# A minibinder against a hemerythrin-like domain-containing protein

The target was a hemerythrin-like domain-containing protein from Gammaproteobacteria.

Target sequence: MRSASASSACVNCMNCRSSVGCTIRRTRPWSTSDGPMKRHAALHGLSGEHHRALVLARRLRNLTQDVQPAAVQELLALWRAEVGPHFIAEEERLLPLFARYSAPDHPLIIETLRQHVLMRSLLDEIGELVDAHETPLAPLHALGDALREHVRFEENELFPAVEAALPEAQLQRLQMYFMSL

Starting minibinder: MEYKFSNKEYFKAVAKRLAEEHAEGLEKLEKRSKKIKYDFGINDGDGNYSRYPYKELIEAAKEILEEEKKKQ

Predicted starting complex, target first:
């Protein structure tokens, strides 16, 4: 079945009329914007982790009631190894730094943390059901949905705002921090 | 321009907004987190939650809610 949902338009790709009208352009641009349509290097590590997070989100969304307990444990171990540390890096370094160049209660900080709290609450529910020897299918599906939407929120709203607010020197220091992890 | 605030000031500002929007959800999370056997990036494997900001956010939200009750 072909899904009719178009991928959300990348904000940067709105300026890439050349991809839609490349035959119209008189020159061969590398991009229709002032520079690369790329994430600042300081955020490359987090964006790479987002790619893997989307894979995990799809795996969670696709679980069926017959999932084996061992497979649930494997998915939770992947979460602990990859998503958990990703949230911590954002909470302990990215967001406080962004706050210092925006506001401590900036709406994007609040929304990021709200989504992190939501997913931790779902993890709590999953853990309780696992302890009770029950298959936590509904909260696993909800966790996959939440993770997918969270990644999209960070890529489309949070990360651009961080790039706009932080001075280049602070972005470079953030880059060095993330590379040392 | 860089804003100057302590980490405690930061968490209180964030918790105030979260408490205004999601106080019941934060209290439920706090109750459940004390029982979590599985540490999904919150726990270093020893049950230590002191560095994890959602605990601090929950405590700040509780302080704000208690302060609001006293104003009644």
């Amino acid at each position: 079945m072909r899904s009719a949902s178009a991928s959300s338009a990348c904000v940067n790709c709105m300026n890439c009329r050349s991809s839609v009208g490349c035959t119209i352009r008189r020159t061969r641009p590398w991009s229709t914007s002032d520079g690369p349509m790329k994430r600042h290097a300081a955020l490359h590590g987090l964006s790479g982790e987002h790619h893997r997070a989307l894979v995990l989100a799809r795996r969670l969304r696709n679980l069926t009631q017959d999932v084996q307990p061992a497979a649930v444990q494997e998915l939770l171990a992947l979460w602990r190894a990859e998503v958990g540390p990703h949230f911590i890096a954002e909470e302990e370094r990215l967001l406080p730094l962004f706050a210092r160049y925006s506001a401590p209660d900036h709406p994007l900080i609040i929304e990021t943390l709200r989504q992190h709290v939501l997913m931790r609450s779902l993890l709590d529910e999953i853990g309780e059901l696992v302890d009770a020897h029950e298959t936590p299918l509904a909260p696993l599906h909800a966790l996959g949905d939440a993770l997918r939407e969270h990644v999209r929120f960070e890529e489309n709203e949070l990360f651009p705002a961080v790039e706009a607010a932080l001075p280049e020197a602070q972005l470079q220091r953030l880059q060095m921090y993330f590379m040392s992890l | 321009m860089e804003y100057k605030f302590s980490n405690k000031e930061y968490f209180k500002a964030v918790a105030k907004r979260l408490a205004e929007e999601h106080a019941e959800g934060l209290e439920k999370l706090e109750k459940r987190s004390k029982k979590i056997k599985y540490d999904f990036g919150i726990n270093d494997g020893d049950g230590n939650y002191s560095r994890y900001p959602y605990k601090e956010l929950i405590e700040a939200a509780k302080e704000i809610l208690e302060e609001e009750k006293k104003k009644q």

All structures and binding changes described here were predicted by computation, not measured.

## Helix 1, the strands and nearby loops

The first variant was p.Tyr10Leu. Tyr10, in binder helix 1, lay against the target's Pro96, Ala99, Pro104 and Ile109 (throughout, residues numbered above 72 belong to the target). Introducing leucine decreased predicted affinity relative to the starting design, which remained the running best. No reliable binding position emerged, perhaps because leucine could not span this nonpolar patch as a broad ring could.

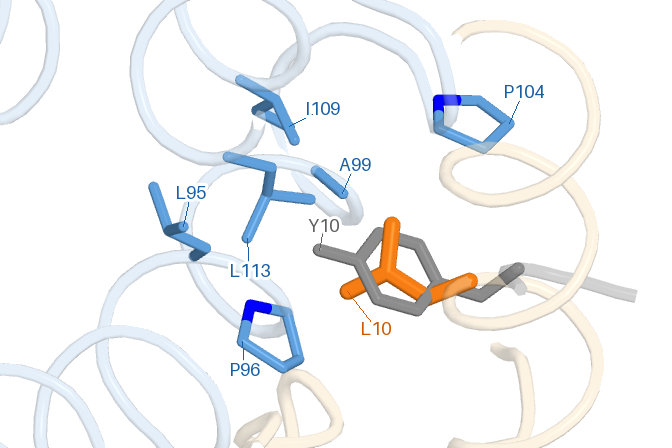
The change p.Tyr10Leu on the earlier pose near Pro96, Ala99, Pro104 and Ile109, with the old side chain gray, the new one orange and target residues blue. In every panel, a dashed line is a polar contact in that particular model; the description keeps to bonds found in a majority of the models.

In p.Leu29Ser/p.Tyr38Phe/p.Tyr52Leu/p.Tyr54His, helix residue Leu29 had touched the target's Val117, loop residue Tyr38 had touched Gly127 and Asp131, and Tyr52 and Tyr54 had rested on Arg120. Applied to the running best, the set disfavored predicted binding. The binder could not be placed with confidence. Lost nonpolar surface was a plausible cause, but no single change could be blamed.

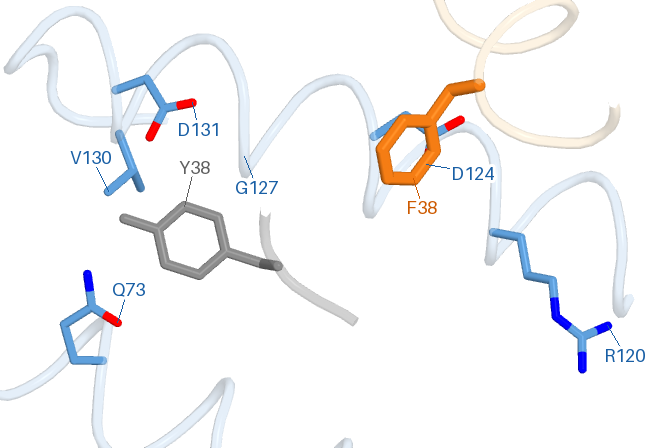
The change p.Tyr38Phe on the earlier pose, near the target's Arg120, Gly127 and Asp131.

The change p.Asp39Pro replaced a strand 1 residue with no consistent target contact. It reduced predicted binding and left the pose uncertain. Proline lacks a backbone amide hydrogen and may have distorted the strand.

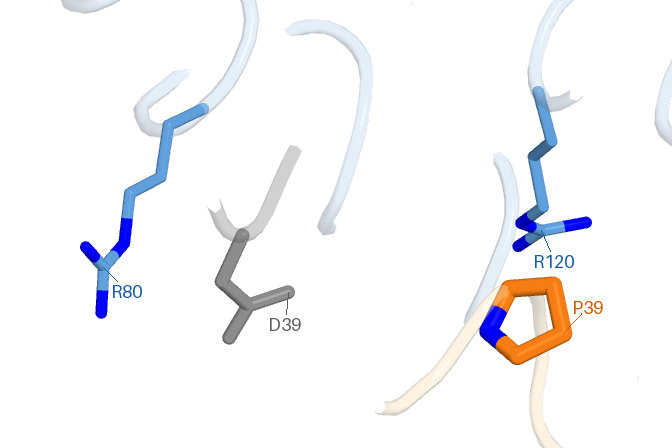
The change p.Asp39Pro on the earlier pose, with the target's Arg80 and Arg120.

The variant p.Arg51Glu reversed a charge in strand 2, where Arg51 formed a salt bridge with the target's Glu92. Predicted binding came out weaker, without a dependable pose. Attraction had probably become repulsion between two carboxylates.

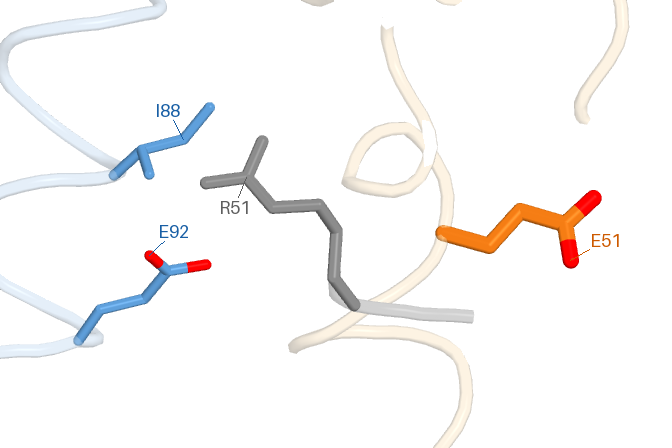
The change p.Arg51Glu on the earlier pose, beside the target's Ile88 and Glu92.

Two loops changed in p.Tyr3His/p.Tyr38Glu. Tyr3 lay along the target's Arg100, Tyr101 and Ser102, hydrogen-bonding to the first and last, while Tyr38 met Gly127 and Asp131. The pair decreased predicted affinity, and no convincing complex formed. Glutamate near Asp131 may have been repelled, though the histidine could also have mattered.

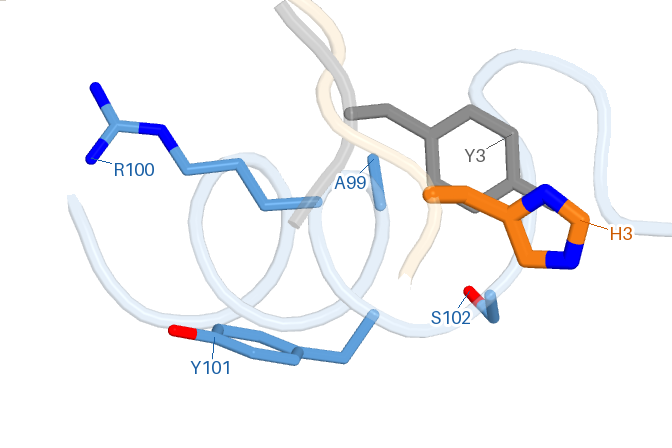
The change p.Tyr3His beside the target's Arg100, Tyr101 and Ser102.

The variant p.Asp39Val returned to the strand 1 aspartate that had no lasting contact. It strongly favored predicted binding and became the running best. Val39 made no steady contact either, but the binder shifted. Tyr38 reached the target's Arg120, Phe40 reached Leu113 and Ile42 reached Pro96, while contacts with Ile110, Gly127 and Glu91 were lost. Valine suits strands better than aspartate or proline, so it may have helped position its neighbors.

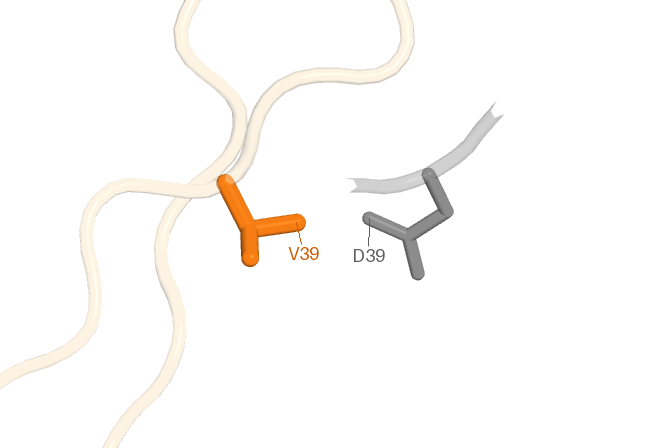
The change p.Asp39Val, with the old binder on the new pose and no target residue close enough to draw.

## The N-terminal loop and helix 1

In p.Met1Val/p.Leu29Ile, Met1 had only grazed the target's Arg100 and Tyr101, whereas Leu29 now sat against Val117, Arg120 and Ser121. The variant greatly reduced predicted binding. Val1 remained peripheral, Ile29 kept only Val117, and Glu2 lost its hydrogen bond to Tyr101. Isoleucine branches nearer the backbone and may have fitted less well, although neither change was tested alone.

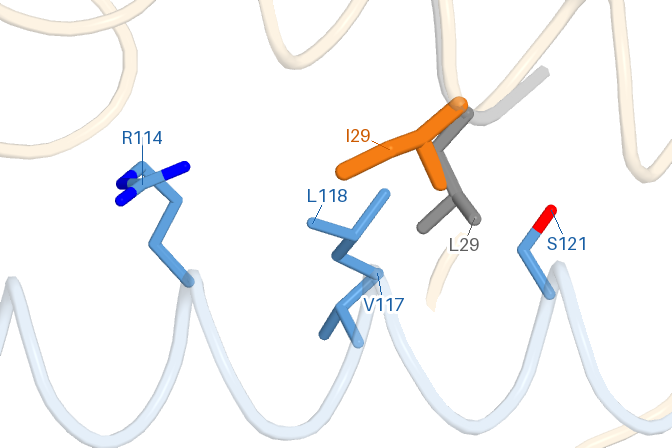
The change p.Leu29Ile, with the old binder on the new pose, near the target's Val117, Leu118 and Ser121.

Next came p.Tyr3Lys/p.Gly25Glu/p.Val39Phe/p.Gly45Glu. Tyr3 paired its backbone with the target's Arg100, Gly25 in helix 1 brushed Val117, Val39 had no steady partner, and the loop backbone at Gly45 hydrogen-bonded to Arg173. Predicted binding came out stronger, and all four changes were carried forward.

Lys3 kept the backbone pairing and added a hydrogen bond to the Ser102 backbone. Glu25 lay against Arg114 and Leu118, forming a salt bridge with the arginine, and Glu45 bridged to Arg173. Phe39 still had no steady contact. Matching acids to target arginines plausibly helped, but the credit belonged to the set.

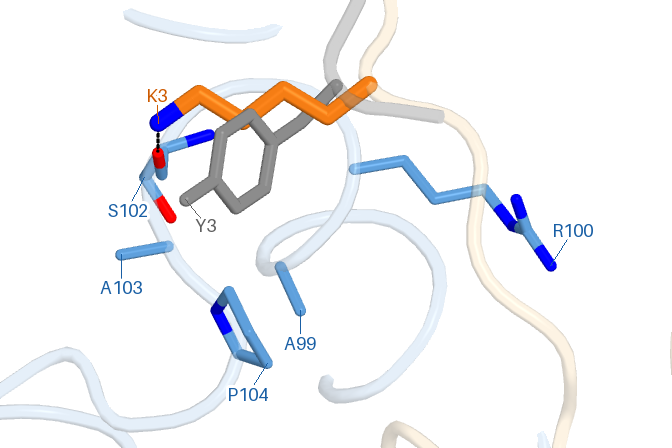
The change p.Tyr3Lys beside the target's Arg100, Ser102 and Pro104.

The variant p.Lys3Tyr/p.Glu25Gln altered the lysine bonded to the target's Arg100 and Ser102 and the glutamate paired with Arg114. It sharply decreased predicted affinity, leaving no trustworthy pose. Tyrosine had been accommodated earlier, so suspicion fell on neutral glutamine's inability to form the salt bridge, though this pair could not prove it.

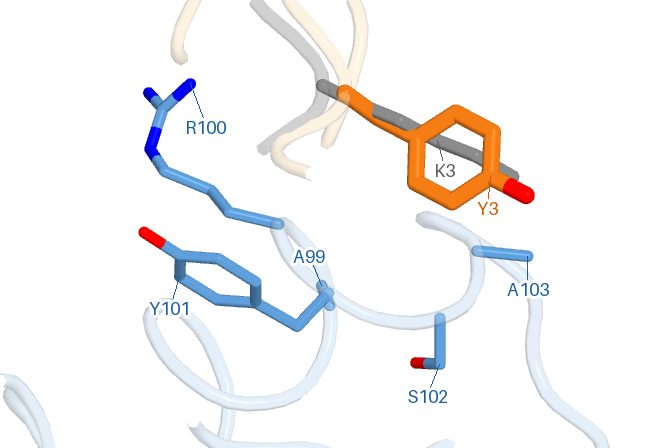
The change p.Lys3Tyr beside the target's Arg100, Tyr101 and Ser102.

In p.Met1Arg/p.Tyr10Trp/p.Ala13Lys/p.Leu26Ala, Tyr10 had covered the target's patch from Pro96 to Ile109, and Ala13 had touched Pro104. Met1 had skimmed Arg100 and Tyr101, and Leu26 had skimmed Val117. The set strongly disfavored predicted binding. Trp10 gained Leu95 and a hydrogen bond to the Pro104 backbone but lost Ile109. Lys13 kept Pro104, Arg1 stayed marginal and Ala26 lost contact. Farther away, Arg32's salt bridge with Glu125 disappeared, suggesting that the added bulk may have reseated the helix.

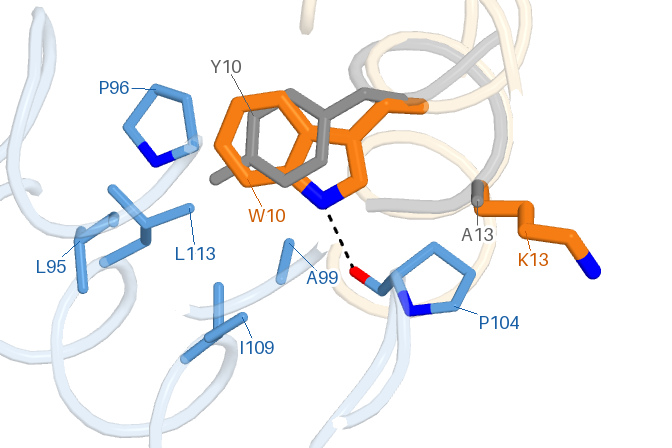
The changes p.Tyr10Trp and p.Ala13Lys near the target's Leu95, Pro96, Pro104 and Ile109.

At the end of helix 1, p.Arg32Phe/p.Ser33Gln replaced the arginine paired with the target's Glu125 and a serine lightly touching Ser121, Asp124 and Glu128. It greatly reduced predicted binding, and the pose became unreliable. Phenylalanine probably suited this acidic surface poorly, and the longer glutamine may have crowded it.

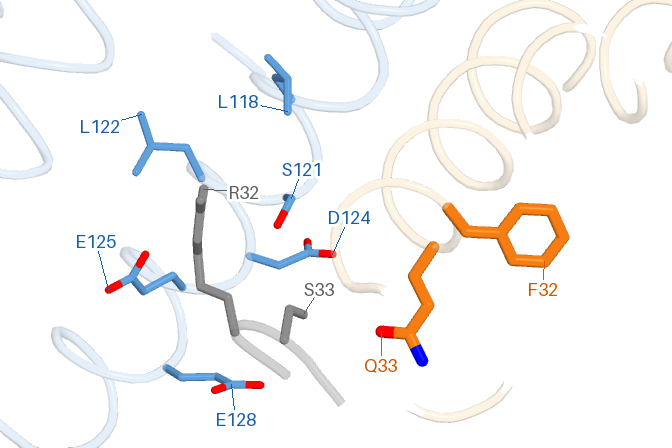
The changes p.Arg32Phe and p.Ser33Gln on the earlier pose, near the target's Ser121, Asp124, Glu125 and Glu128.

The change p.Lys28Asn involved a helix 1 residue with no regular target contact. Predicted binding came out about equal to the running best, which was retained. Asn28 also had no steady partner, probably explaining the tolerance, although Tyr54 lost a hydrogen bond to the target's Glu91.

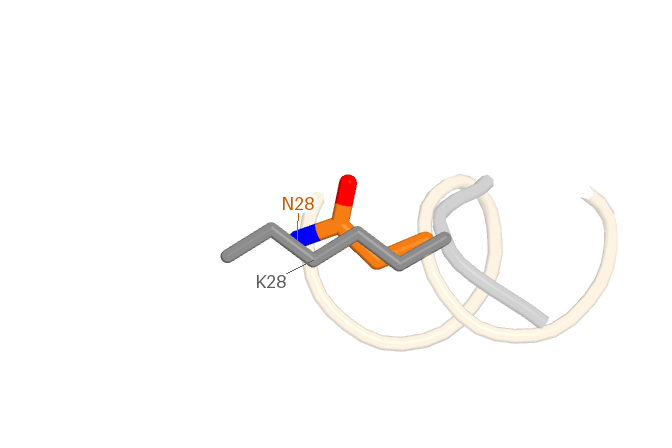
The change p.Lys28Asn, with no target residue close enough to draw.

## Strand 1, helix 2 and the loops

The variant p.Ile42Ala/p.Ile64Ala trimmed Ile42, which touched the target's Pro96 from strand 1, and Ile64, a helix 2 residue without steady target contact. It increased predicted affinity and became the running best. Ala42 kept Pro96, Ile36 gained Arg120 and Ser121, and Phe39 gained Leu113, while Tyr10 lost Ile109 and Tyr38 lost Arg120. Less bulk may have let the strand settle differently, but the two changes could not be separated.

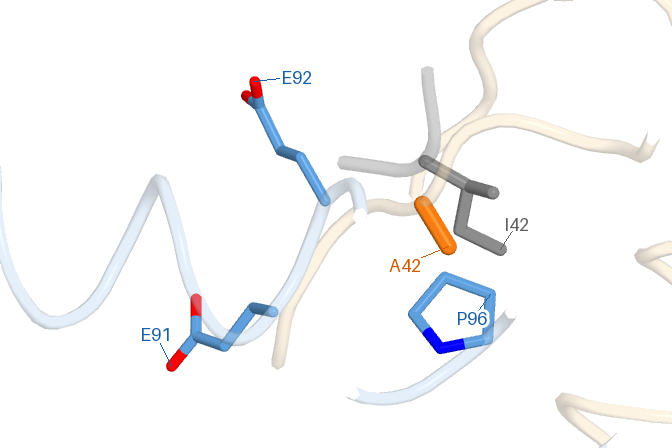
The change p.Ile42Ala near the target's Glu91, Glu92 and Pro96.

The change p.Asp44Ser replaced a strand 1 residue that only just reached the target's Arg100. It strongly disfavored predicted binding. Ser44 had no steady contact, Leu29 lost Leu118, Ser33 lost its hydrogen bond to Asp124, and Arg32 traded Glu125 for Asp124 and Glu128. The local contacts did not explain so large an effect.

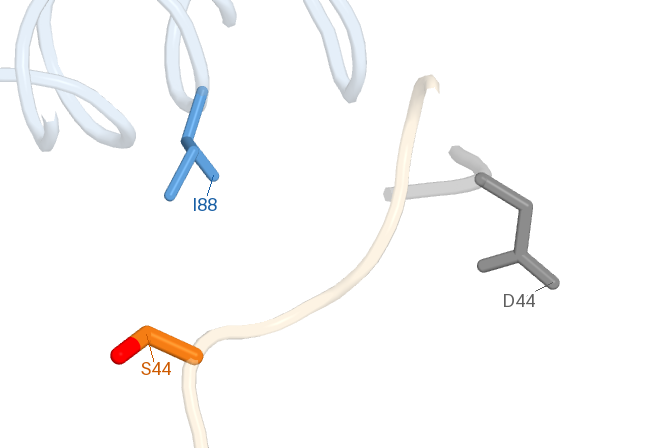
The change p.Asp44Ser, with the old binder on the new pose, and the target's Ile88.

The variant p.Phe40Ile removed the strand 1 ring resting on the target's Glu91 and Leu113. It reduced predicted binding. Ile40 held neither contact, and Ala42 lost Pro96. Nonpolar character alone seemed insufficient without the ring's reach and shape.

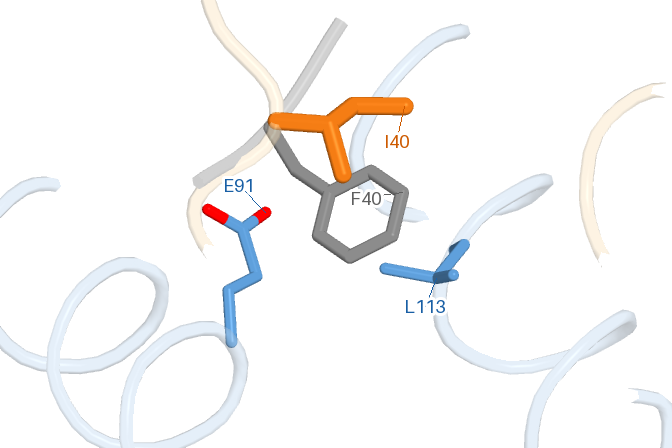
The change p.Phe40Ile beside the target's Glu91 and Leu113.

In p.Glu2Val/p.Phe40Arg, the same ring was replaced along with Glu2, which formed a salt bridge with the target's Arg100 and a hydrogen bond with Tyr101. Predicted binding came out much weaker. Val2 touched both residues but made neither bond, Arg40 found no steady partner, and the binder shifted. Losing the polar bonds, the ring or both could have been responsible.

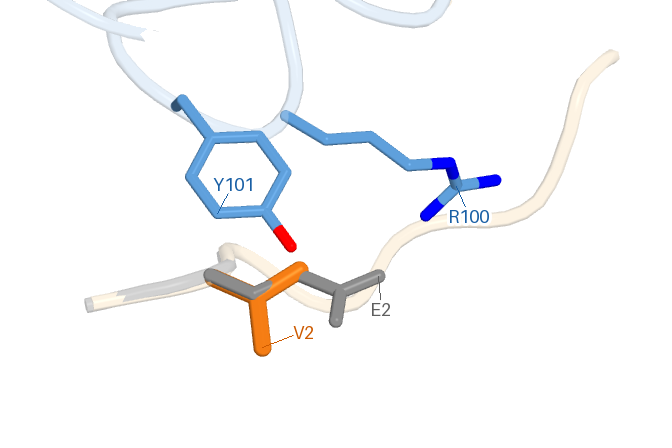
The change p.Glu2Val beside the target's Arg100 and Tyr101.

The variant p.Glu2Ala/p.Arg17His/p.Phe40Tyr/p.Gly41Gln again altered Glu2 and Phe40. It also replaced Arg17, which touched the target's Ile110 and paired with Asp105, and Gly41, which grazed Glu91 and Glu92. The set greatly decreased predicted affinity, and no credible pose remained. Removing the side chains behind two salt bridges was a likely contributor.

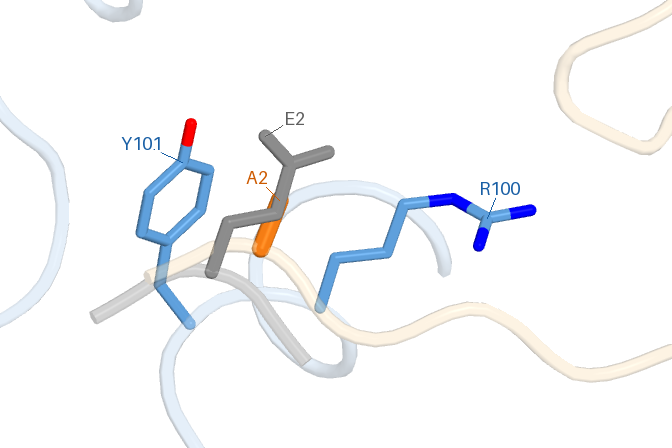
The change p.Glu2Ala beside the target's Arg100 and Tyr101.

In p.Glu2Leu/p.Ile36Tyr/p.Phe39Val/p.Phe40Arg, Glu2 and Phe40 changed alongside Ile36, which lay on the target's Arg120 and Ser121, and Phe39, which covered Leu113 and Val117. The set strongly disfavored predicted binding. Leu2 kept only packing contacts, Tyr36 moved to Asp124 and hydrogen-bonded with Glu128, and Val39 and Arg40 had no steady contacts as the pose shifted. Valine had helped when replacing aspartate, but here it probably gave up packing that phenylalanine had acquired.

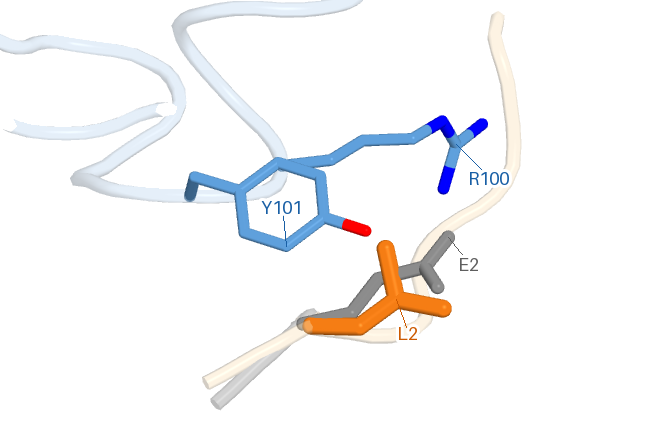
The change p.Glu2Leu beside the target's Arg100 and Tyr101.

## What the target wants from a binder

The best design carried p.Tyr3Lys/p.Gly25Glu/p.Asp39Phe/p.Ile42Ala/p.Gly45Glu/p.Ile64Ala. It was predicted to bind far better than the start, with a confidently modelled interface.

Final sequence: MEKKFSNKEYFKAVAKRLAEEHAEELEKLEKRSKKIKYFFGANDEDGNYSRYPYKELIEAAKEALEEEKKKQ

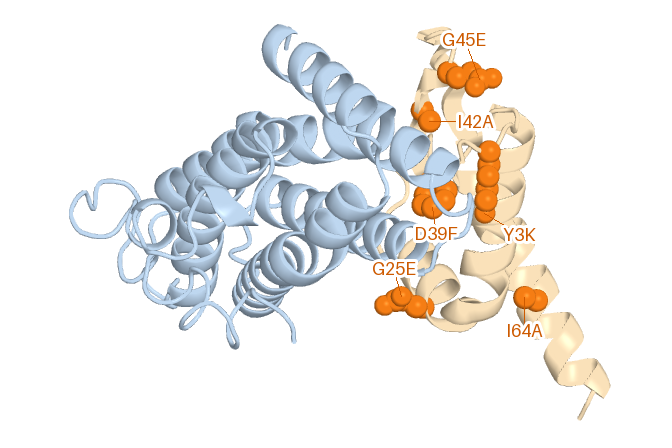
The whole final complex, with the target pale blue, the binder pale orange and side chains differing from the start as orange spheres.

The predictions favored nonpolar cover for two target patches. Binder Phe5, Tyr10, Ala13 and Ala42 covered the patch of Pro96, Ala99 and Pro104, while Val14, Leu18, Leu29, Phe39 and Phe40 covered Ile110, Leu113, Val117 and Leu118. Single changes supported tyrosine at 10, phenylalanine at 40 and a strand-friendly residue at 39.

Around these patches, the predictions favored complementary charges: binder Glu2 and Glu25 facing the target's Arg100 and Arg114, and binder Arg17 and Arg32 facing Asp105 and Glu125. Lys3 added backbone pairing with Arg100. These preferences rested on combined changes, so each was less certain.

The predictions argued against leucine at 10, isoleucine at 40, proline at 39 and, in the starting pose, an acid at 51 facing the target's Glu92. They also favored keeping Asp44, a reminder that a residue with little target contact could still matter.